# Reading a minibinder interface, one mutation at a time

Our target is a VOC domain-containing protein, or possibly one domain of it: MSSNPVVYFEIPVLDLQRARIFYESVFGFEFEMDNIDNNEMAIFPFKEEEKGISGALAKGEIYQPSLAGILVYFYTQDITETLNTAVQNGAEILYPVTSNGQWGFVAEFKDSEGNRIGLHQALTHEG

We start from this 71-residue minibinder: SEWHKLYKKLAKKYDKDGALKALNYSSPYLGDDEEEEFAKYIMKYLGISEEEALELFPEVKEAYEEARKNR

Co-folded model of the target and the binder:
């Protein structure tokens, strides 16, 4: 058996409650709270039988939000609705909804913490 | 970003929900200059004429290109 090269991601945050509320409002996530090596974590929902990987919102000394950090893309079934909801919750649009050919649609926004975050919607036929 | 500034400008002139939908539903058609499809969404969500919608295309296209440049 093999695995894809990335198995876990962390999104740096300055205010964990603010970030949790933002992502909950935009995506509807229910986070599990944890403390790992004196860092505060809000763990994204994860189901082994579904596609994707585990991740967390992470607060701690090493976690510094940036527009220049690693760019992760969140799944969405309706990229325009998701991006609209993000803006309604204070996000700034950084890259508008753009066709990426047969791969679908992408967009980017600045989250509550100052990170650049991607969105990806697959084509309806694949969905 | 210039795209977000454009949204704020249109939201103030028209309304927030309409401006947001108009821009975000029309933006996939900017890369290949699909003006007819672009205008359809602008008309639908801002409630303006086709002529007025097409007149917006250069400004919206410019904001799109600036967003791409500044990624």
């Amino acid at each position: 058996m093999s695995s894809n090269p990335v198995v876990y991601f962390e999104i740096p945050v300055l205010d964990l409650q603010r970030a949790r509320i933002f992502y909950e409002s935009v995506f509807g996530f229910e986070f599990e709270m944890d403390n790992i090596d004196n860092n505060e974590m809000a763990i994204f929902p994860f189901k082994e039988e579904e596609k994707g990987i585990s991740g967390a919102l992470a607060k701690g000394e090493i976690y510094q939000p940036s527009l220049a950090g690693i760019l992760v893309y969140f799944y969405t079934q309706d990229i325009t609705e998701t991006l609209n909801t993000a803006v309604q919750n204070g996000a700034e649009i950084l890259y508008p909804v753009t066709s990426n050919g047969q791969w679908g649609f992408v967009a980017e926004f600045k989250d509550s913490e100052g990170n650049r975050i991607g969105l990806h919607q697959a084509l309806t036929h694949e969905g | 970003s210039e795209w977000h500034k454009l949204y704020k400008k249109l939201a103030k002139k028209y309304d927030k929900d309409g401006a947001l939908k108009a821009l975000n539903y029309s933006s996939p058609y900017l890369g290949d200059d699909e003006e007819e499809e672009f205008a359809k969404y602008i008309m639908k969500y801002l409630g303006i004429s086709e002529e007025e919608a097409l007149e917006l295309f250069p400004e919206v296209k410019e904001a799109y290109e600036e967003a791409r440049k500044n990624r």

The site on the target has two adjoining parts. One is a helix presenting Thr80, Leu83, Asn84, Val87 and Gln88. The other is a stretch of strand and loop from Glu92 to Ser99, with Phe105 and Glu108 nearby.

The binder's first helix lays Trp3, His4 and Tyr7 over the target's Val87, Ile93 and Pro96. Its second helix runs from Leu20, against the target helix, to Ser27 and Pro28, beside the target's Val97. Its fourth helix and tail meet the target around Tyr95.

Every structure and outcome we will see is computed, and none comes from an experiment. Each variant carries one binder mutation and is compared with the best design so far, which we call the incumbent.

## Tyr25 to Glu

Changing Tyr25 to Glu is predicted to destabilize the complex. The tyrosine, in helix 2, rests against the target's Thr80. Glutamate keeps that contact and adds a hydrogen bond to the threonine, while the binder's Asn24 picks up packing on Thr80 and Val97. So the contacts alone don't explain the setback. Perhaps holding a charge at the interface costs more than the hydrogen bond repays.

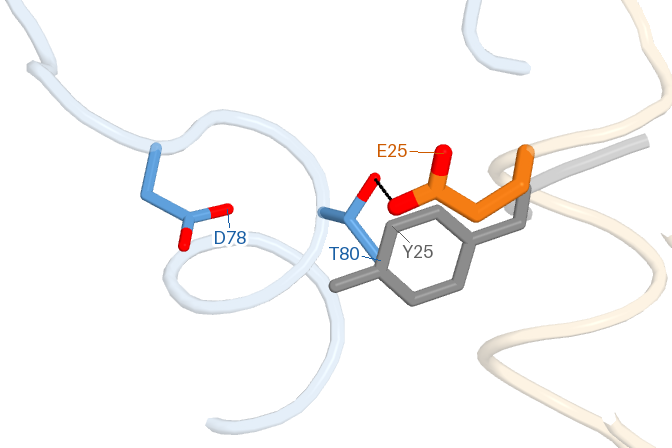
Tyr25 to Glu beside the target's Asp78 and Thr80, with the old side chain in gray, the new one in orange and target residues in blue. Only one of the repeated predictions is pictured each time, with dashes for its possible hydrogen bonds; a bond that most other predictions lack is treated as absent in the text.

## Tyr25 to Ser

Serine in place of Tyr25 is predicted to be tolerated, with no real change either way. It only grazes the target's Thr80, and the binder's Asn24 now meets the target's Leu83. If the ring can go so cheaply, it probably contributes little. With nothing gained, we keep the starting design.

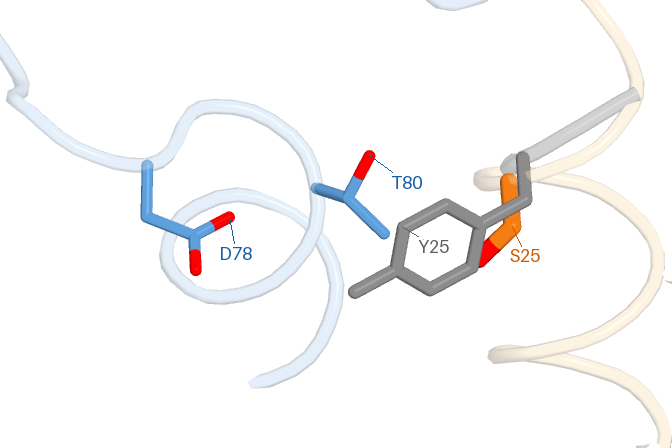
Tyr25 to Ser, shown with the target's Asp78 and Thr80.

## Ser27 to Leu

Ser27 to Leu is strongly disfavored by the calculation. This helix 2 serine donates a hydrogen bond to the backbone of the target's Val97, and with leucine no reliable binding arrangement emerges. A side chain lying so near the target's backbone plausibly has little room, and leucine brings bulk without a polar group.

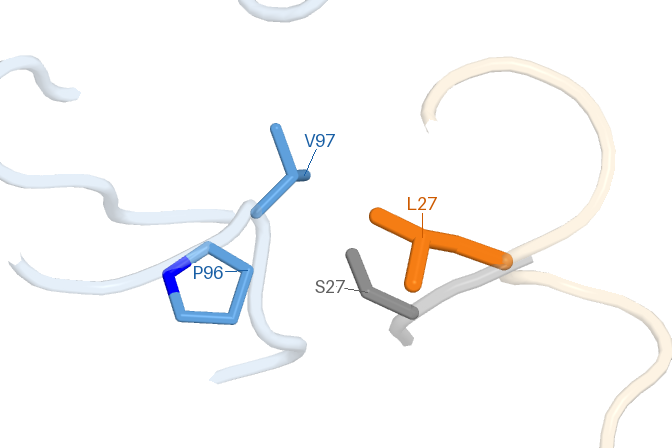
Ser27 to Leu next to Pro96 and Val97 of the target.

## Trp3 to Gly

With Trp3 changed to Gly, the binder is predicted to bind far more weakly. The tryptophan in helix 1 covers the target's Ile93 and Pro96, and without it the binder's placement becomes uncertain. Glycine leaves nothing to cover those nonpolar residues, and its flexibility may also loosen the start of the helix.

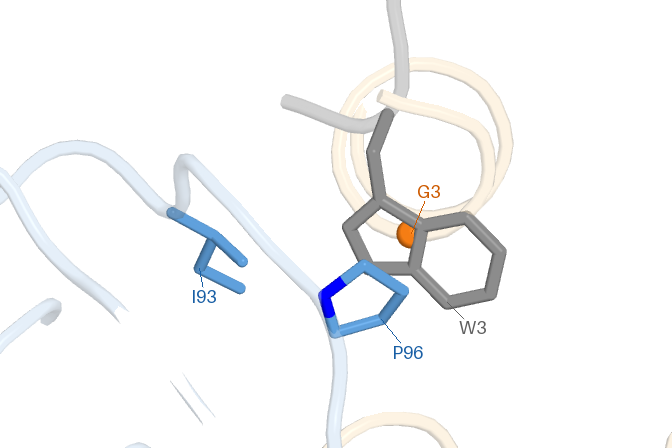
Trp3 to Gly, with the variant laid onto the earlier design's pose near the target's Ile93 and Pro96.

## Leu20 to Phe

Leu20 to Phe is predicted to stabilize the complex greatly. From helix 2, leucine touches the target's Asn84 and Val87. Phenylalanine spreads across Thr80, Leu83, Asn84 and Ile93, reaching from the target's helix to its strand. The broad ring seems to fill a largely nonpolar patch that leucine only partly covers.

Elsewhere, the binder's Asn24 gives up its hydrogen bond to the target's Asn84. In exchange, the binder's His4 settles on Ile93, its Ala67 meets Tyr95, and its Asn70 makes a backbone hydrogen bond to Arg116. This variant becomes the incumbent, and we carry Phe20 forward.

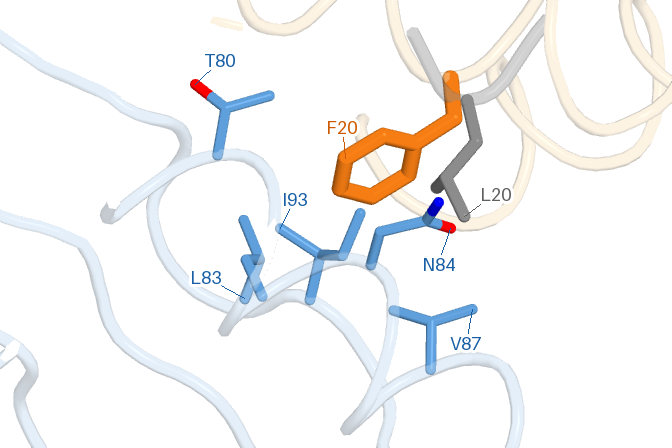
Leu20 to Phe among the target's Thr80, Leu83, Asn84, Val87 and Ile93.

## Tyr7 to Ala

The calculation heavily disfavors Tyr7 to Ala. In helix 1, the tyrosine leans on the target's Val87, whereas alanine makes no lasting contact. Notice, too, that the binder's Phe20 comes away from the target's Thr80, Leu83 and Asn84, despite new polar and packing contacts elsewhere. That suggests Tyr7 both covers its own patch and helps keep Phe20 seated.

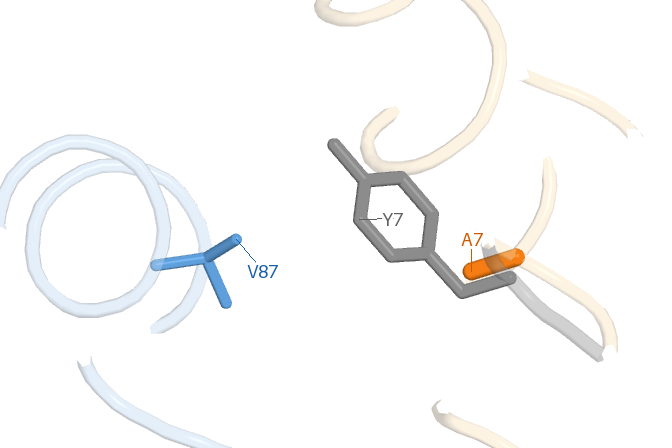
Tyr7 to Ala, with the target's Val87.

## Asn24 to Ala

Replacing Asn24 with Ala is predicted to be very damaging. In the incumbent, this helix 2 asparagine lies against the target's Val97, while alanine merely brushes Thr80. The binder's His4 loses its packing on Val87 and Ile93, and its Ser27 leaves Pro96. New contacts, including those from the binder's Lys16 and Asp17 to the target helix, don't compensate. The asparagine may help set how the whole binder sits.

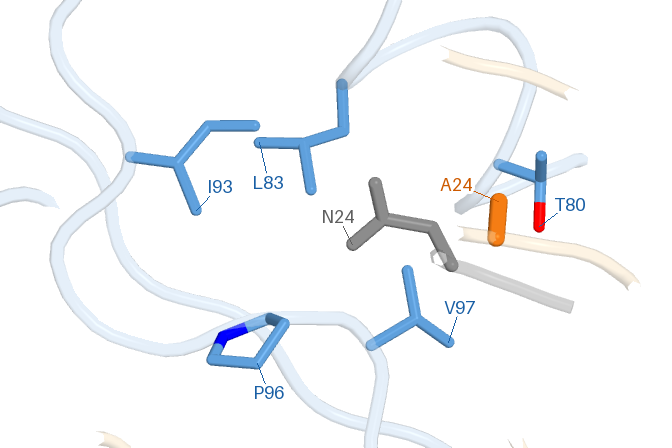
Asn24 to Ala, surrounded by the target's Thr80, Leu83, Ile93, Pro96 and Val97.

## Ser27 to His

A histidine replacing Ser27 is predicted to destabilize the complex severely. Locally, all looks well: it keeps serine's packing on the target's Pro96 and its hydrogen bond to the Val97 backbone, and it also reaches Thr98. But the binder's His4 loses packing on Val87 and Ile93, and its Tyr25 leaves Thr80. Taken with leucine, this points to size, since a larger residue may push the binder out of position even when it can make the bond.

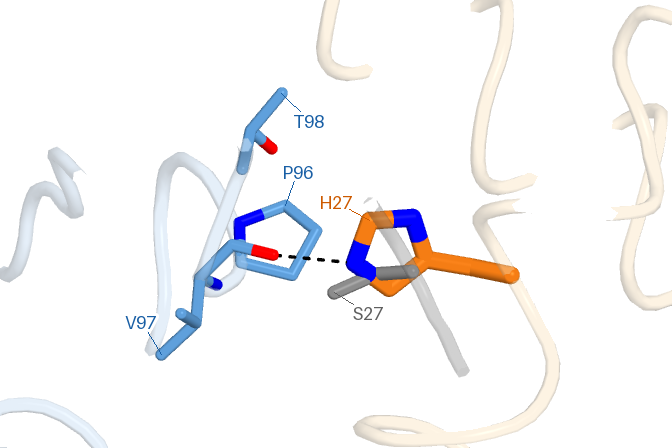
Ser27 to His alongside the target's Pro96, Val97 and Thr98.

## Phe20 to His

When Phe20 becomes His, the binder is predicted to bind much more weakly. The contacts with the target's Thr80, Leu83, Asn84 and Ile93 give way to a complex with no dependable geometry. Histidine is aromatic too, but smaller and more polar, and probably a poor partner for leucine and isoleucine.

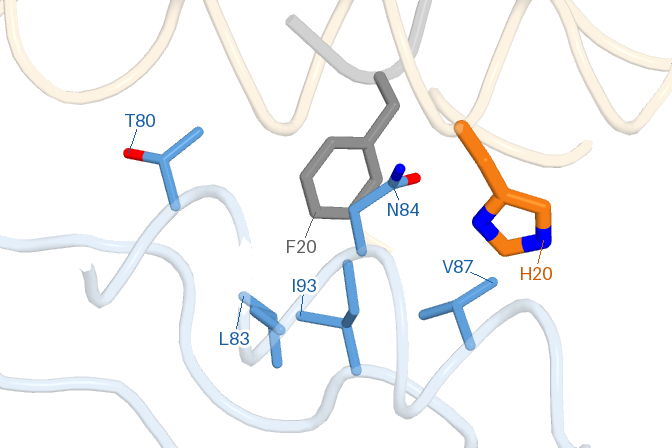
Phe20 to His, with the target's Thr80, Leu83, Asn84, Val87 and Ile93.

## Phe20 to Gln

Phe20 to Gln is strongly disfavored by the calculation. Glutamine contacts the target's Asn84 and Val87 and hydrogen bonds to the Asn84 backbone, but misses Thr80, Leu83 and Ile93. The binder's Asn24 regains its bond to Asn84, while its Ser1 loses its bonds to Glu92 and Ile93. Polar contacts along the target helix appear to be no substitute for nonpolar coverage.

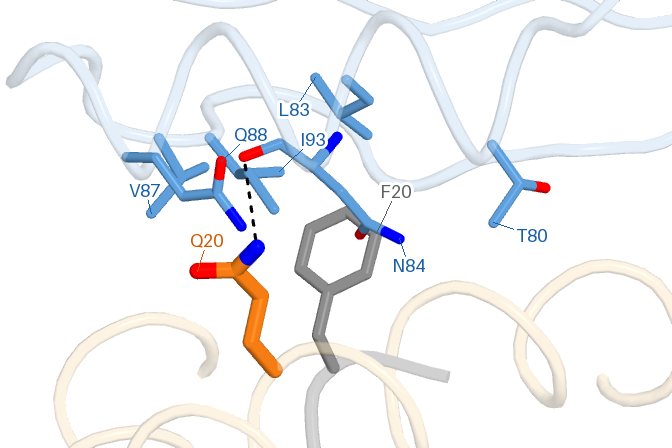
Phe20 to Gln near the target's Thr80, Leu83, Asn84, Val87, Gln88 and Ile93.

## Ala67 to Ile

Ala67 to Ile is predicted to be highly damaging. The alanine sits in helix 4, against the target's Tyr95. With isoleucine, the calculation cannot place the binder convincingly. The likely reading is that the methyl group already uses the available space.

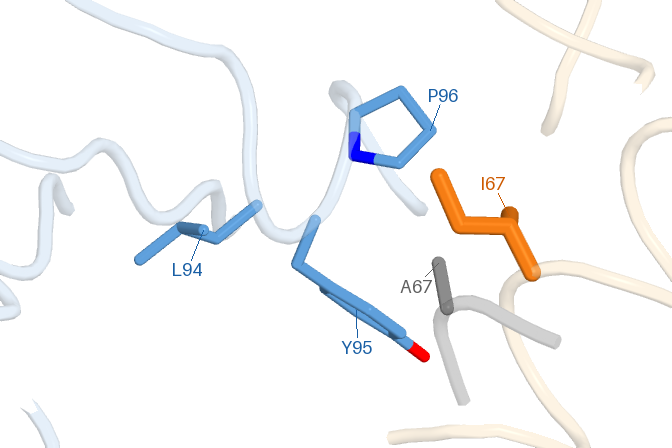
Ala67 to Ile facing the target's Leu94, Tyr95 and Pro96.

## Ala67 to Pro

Proline in place of Ala67 is predicted to destabilize the complex sharply. Again, alanine's contact with the target's Tyr95 gives way to an uncertain arrangement. Proline is compact, but it cannot donate a backbone hydrogen bond, so it may distort helix 4 as well as crowd the contact.

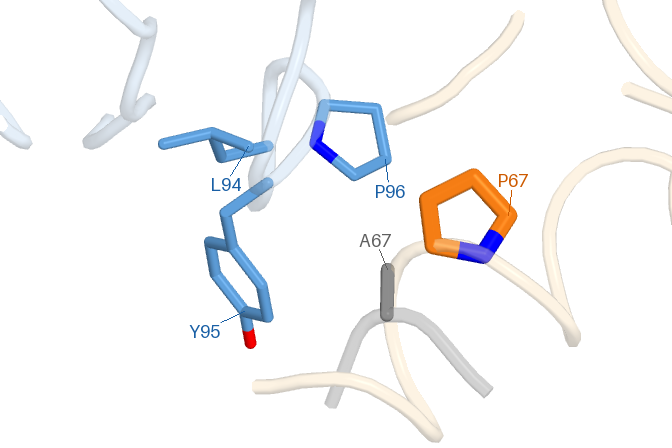
Ala67 to Pro, shown against Leu94, Tyr95 and Pro96 of the target.

## Ala67 to Leu

The Ala67 to Leu variant is predicted to bind far more weakly. It has no trustworthy fit against the target's Tyr95 or anywhere else. This is informative because leucine, unlike proline, is very comfortable in a helix. Lack of room is the simplest explanation covering all three replacements.

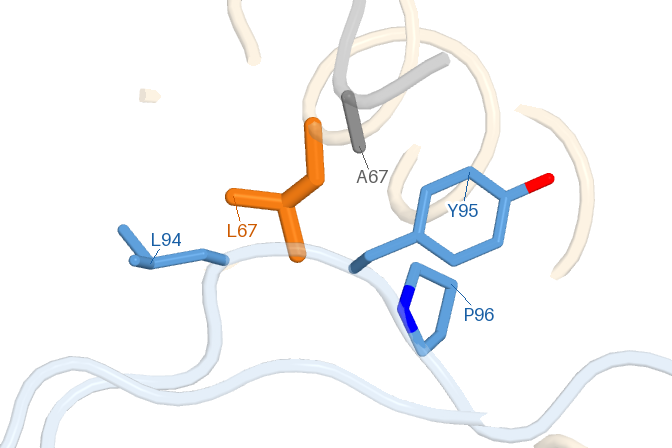
Ala67 to Leu beside the target's Leu94, Tyr95 and Pro96.

## Phe20 to Thr

For Phe20 to Thr, the calculation is strongly unfavorable, and no clear binding arrangement survives. Threonine is short and partly polar, so it presumably cannot span the target's Thr80, Leu83 and Ile93 as the ring does. Like histidine and glutamine, it offers less nonpolar surface where that seems to matter.

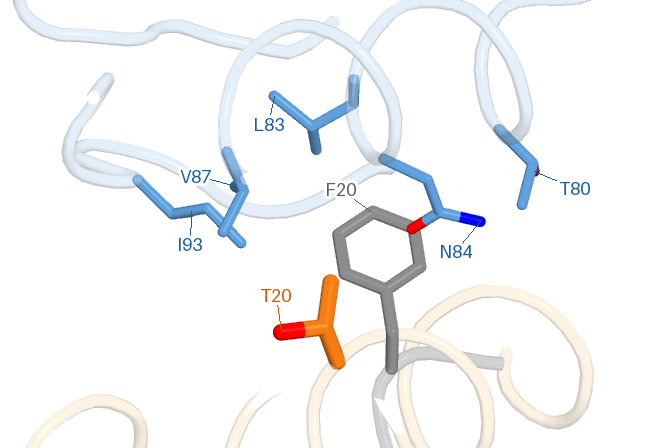
Phe20 to Thr, with the target's Thr80, Leu83, Asn84, Val87 and Ile93.

## Trp3 to Glu

Mutating Trp3 to Glu is predicted to be severely damaging. The ring over the target's Ile93 and Pro96 is gone, and the binder finds no settled position. Glutamate suits a helix much better than glycine does, so their shared problem is probably the loss of a broad nonpolar face.

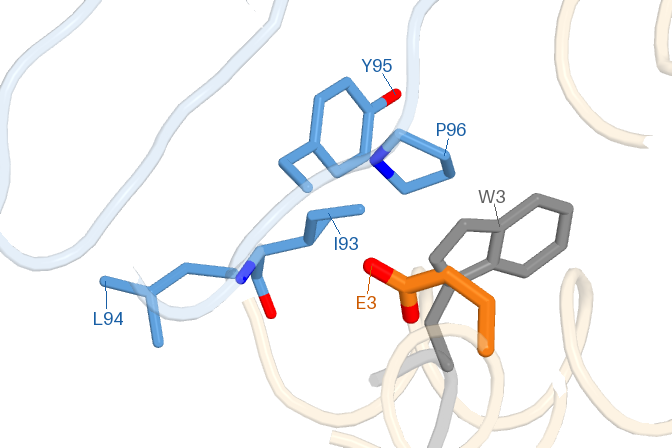
Trp3 to Glu near the target's Ile93, Leu94, Tyr95 and Pro96.

## Ser1 to Ile

Ser1 to Ile is predicted to be tolerated, leaving us about where we were. At the binder's N-terminus, serine hydrogen bonds through its backbone to the target's Glu92, and also bonds to the Ile93 backbone. Isoleucine makes no persistent contact, though the binder's Tyr64 gains one with Thr98. Hydrogen bonds at an exposed chain end may be worth little, because water competes for them. The incumbent stays.

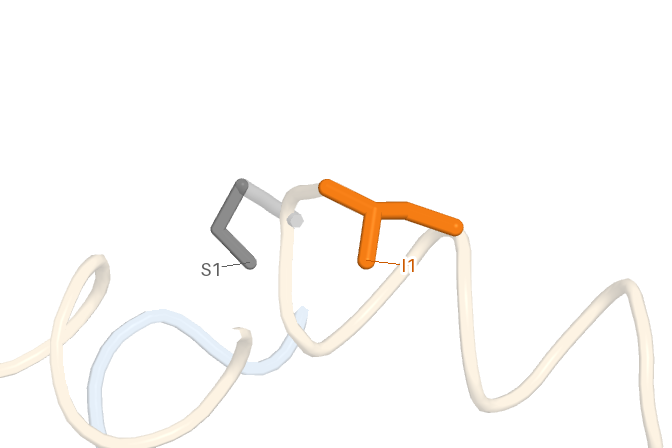
Ser1 to Ile, with the old binder laid onto the new pose and no target residue close enough to be drawn.

## Tyr25 to Arg

With Tyr25 changed to Arg, the binder is predicted to bind more weakly. Both side chains lie on the target's Thr80, so the contacts offer no explanation. Recall that, in the starting design, glutamate was disfavored here and serine was tolerated. This position may simply be ill suited to a long, charged side chain of either sign.

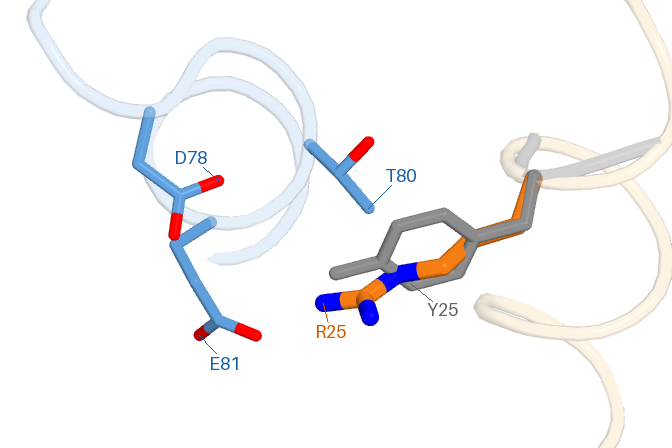
Tyr25 to Arg next to the target's Asp78, Thr80 and Glu81.

## Trp3 to Tyr

Trp3 to Tyr is predicted to be advantageous. Tryptophan covers the target's Ile93 and Pro96, while tyrosine rests on Pro96 alone. The binder's Tyr7 now packs against Ile93, and its Asn24 gains a hydrogen bond to the Val97 backbone. Unlike glycine and glutamate, tyrosine preserves an aromatic face for the proline, and its smaller ring may let its neighbors settle closer. This variant becomes the incumbent.

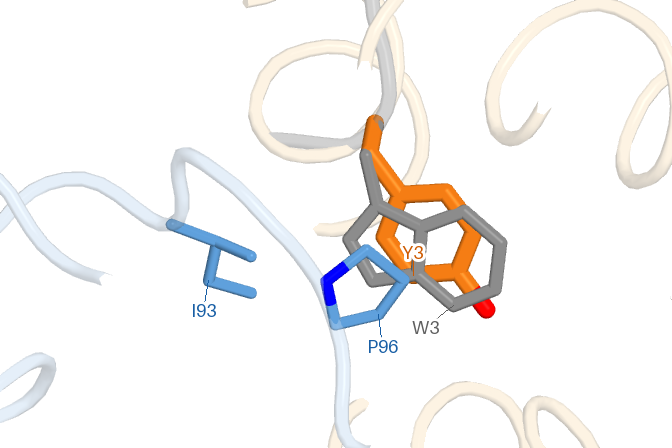
Trp3 to Tyr, with the target's Ile93 and Pro96.

## What this target wants from a binder

The best design overall combines Leu20 to Phe with Trp3 to Tyr. It has a confidently modelled interface and is predicted to bind far more tightly than the starting design.

Here is its sequence: SEYHKLYKKLAKKYDKDGAFKALNYSSPYLGDDEEEEFAKYIMKYLGISEEEALELFPEVKEAYEEARKNR

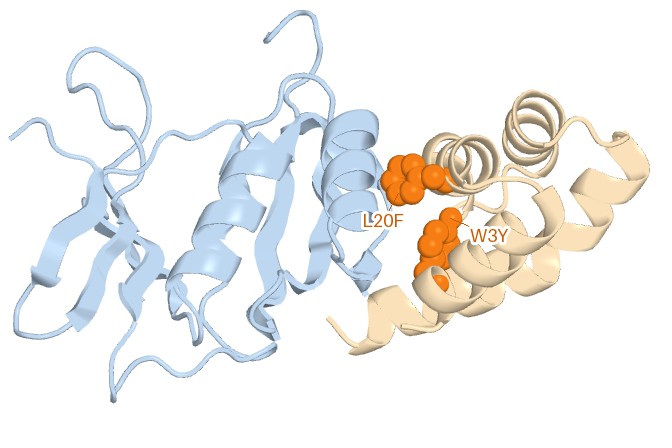
The whole final complex, with the target in pale blue, the binder in pale orange and the side chains that differ from the start as orange spheres.

The predictions favor three aromatic residues on the binder, arranged around the target's Ile93 and its neighbors. Phenylalanine at position 20 covers the target's Thr80, Leu83, Asn84, Val87 and Ile93. Tyrosine at position 7 shares Val87 and Ile93 and hydrogen bonds to Gln88. Position 3 needs a ring over the target's Pro96, with tyrosine preferred to tryptophan.

Around them, the predictions favor a close fit. The binder's Asn24 and its small Ser27 both hydrogen bond to the target's Val97 backbone, and position 67 does best as alanine against the target's Tyr95. The binder's His4, Pro28, Tyr64, Arg68, Asn70 and Arg71 also make contacts, including a salt bridge from Arg71 to the target's Glu108, but no variant tests their importance.

Binder positions 1 and 25 look more forgiving, although charge at 25 is disfavored. Above all, the predictions advise against replacing the aromatic residues with small or more polar ones, trimming Asn24, adding bulk at 27 or 67, or putting proline at 67. An extra hydrogen bond is not expected to rescue a side chain that spoils the packing around it.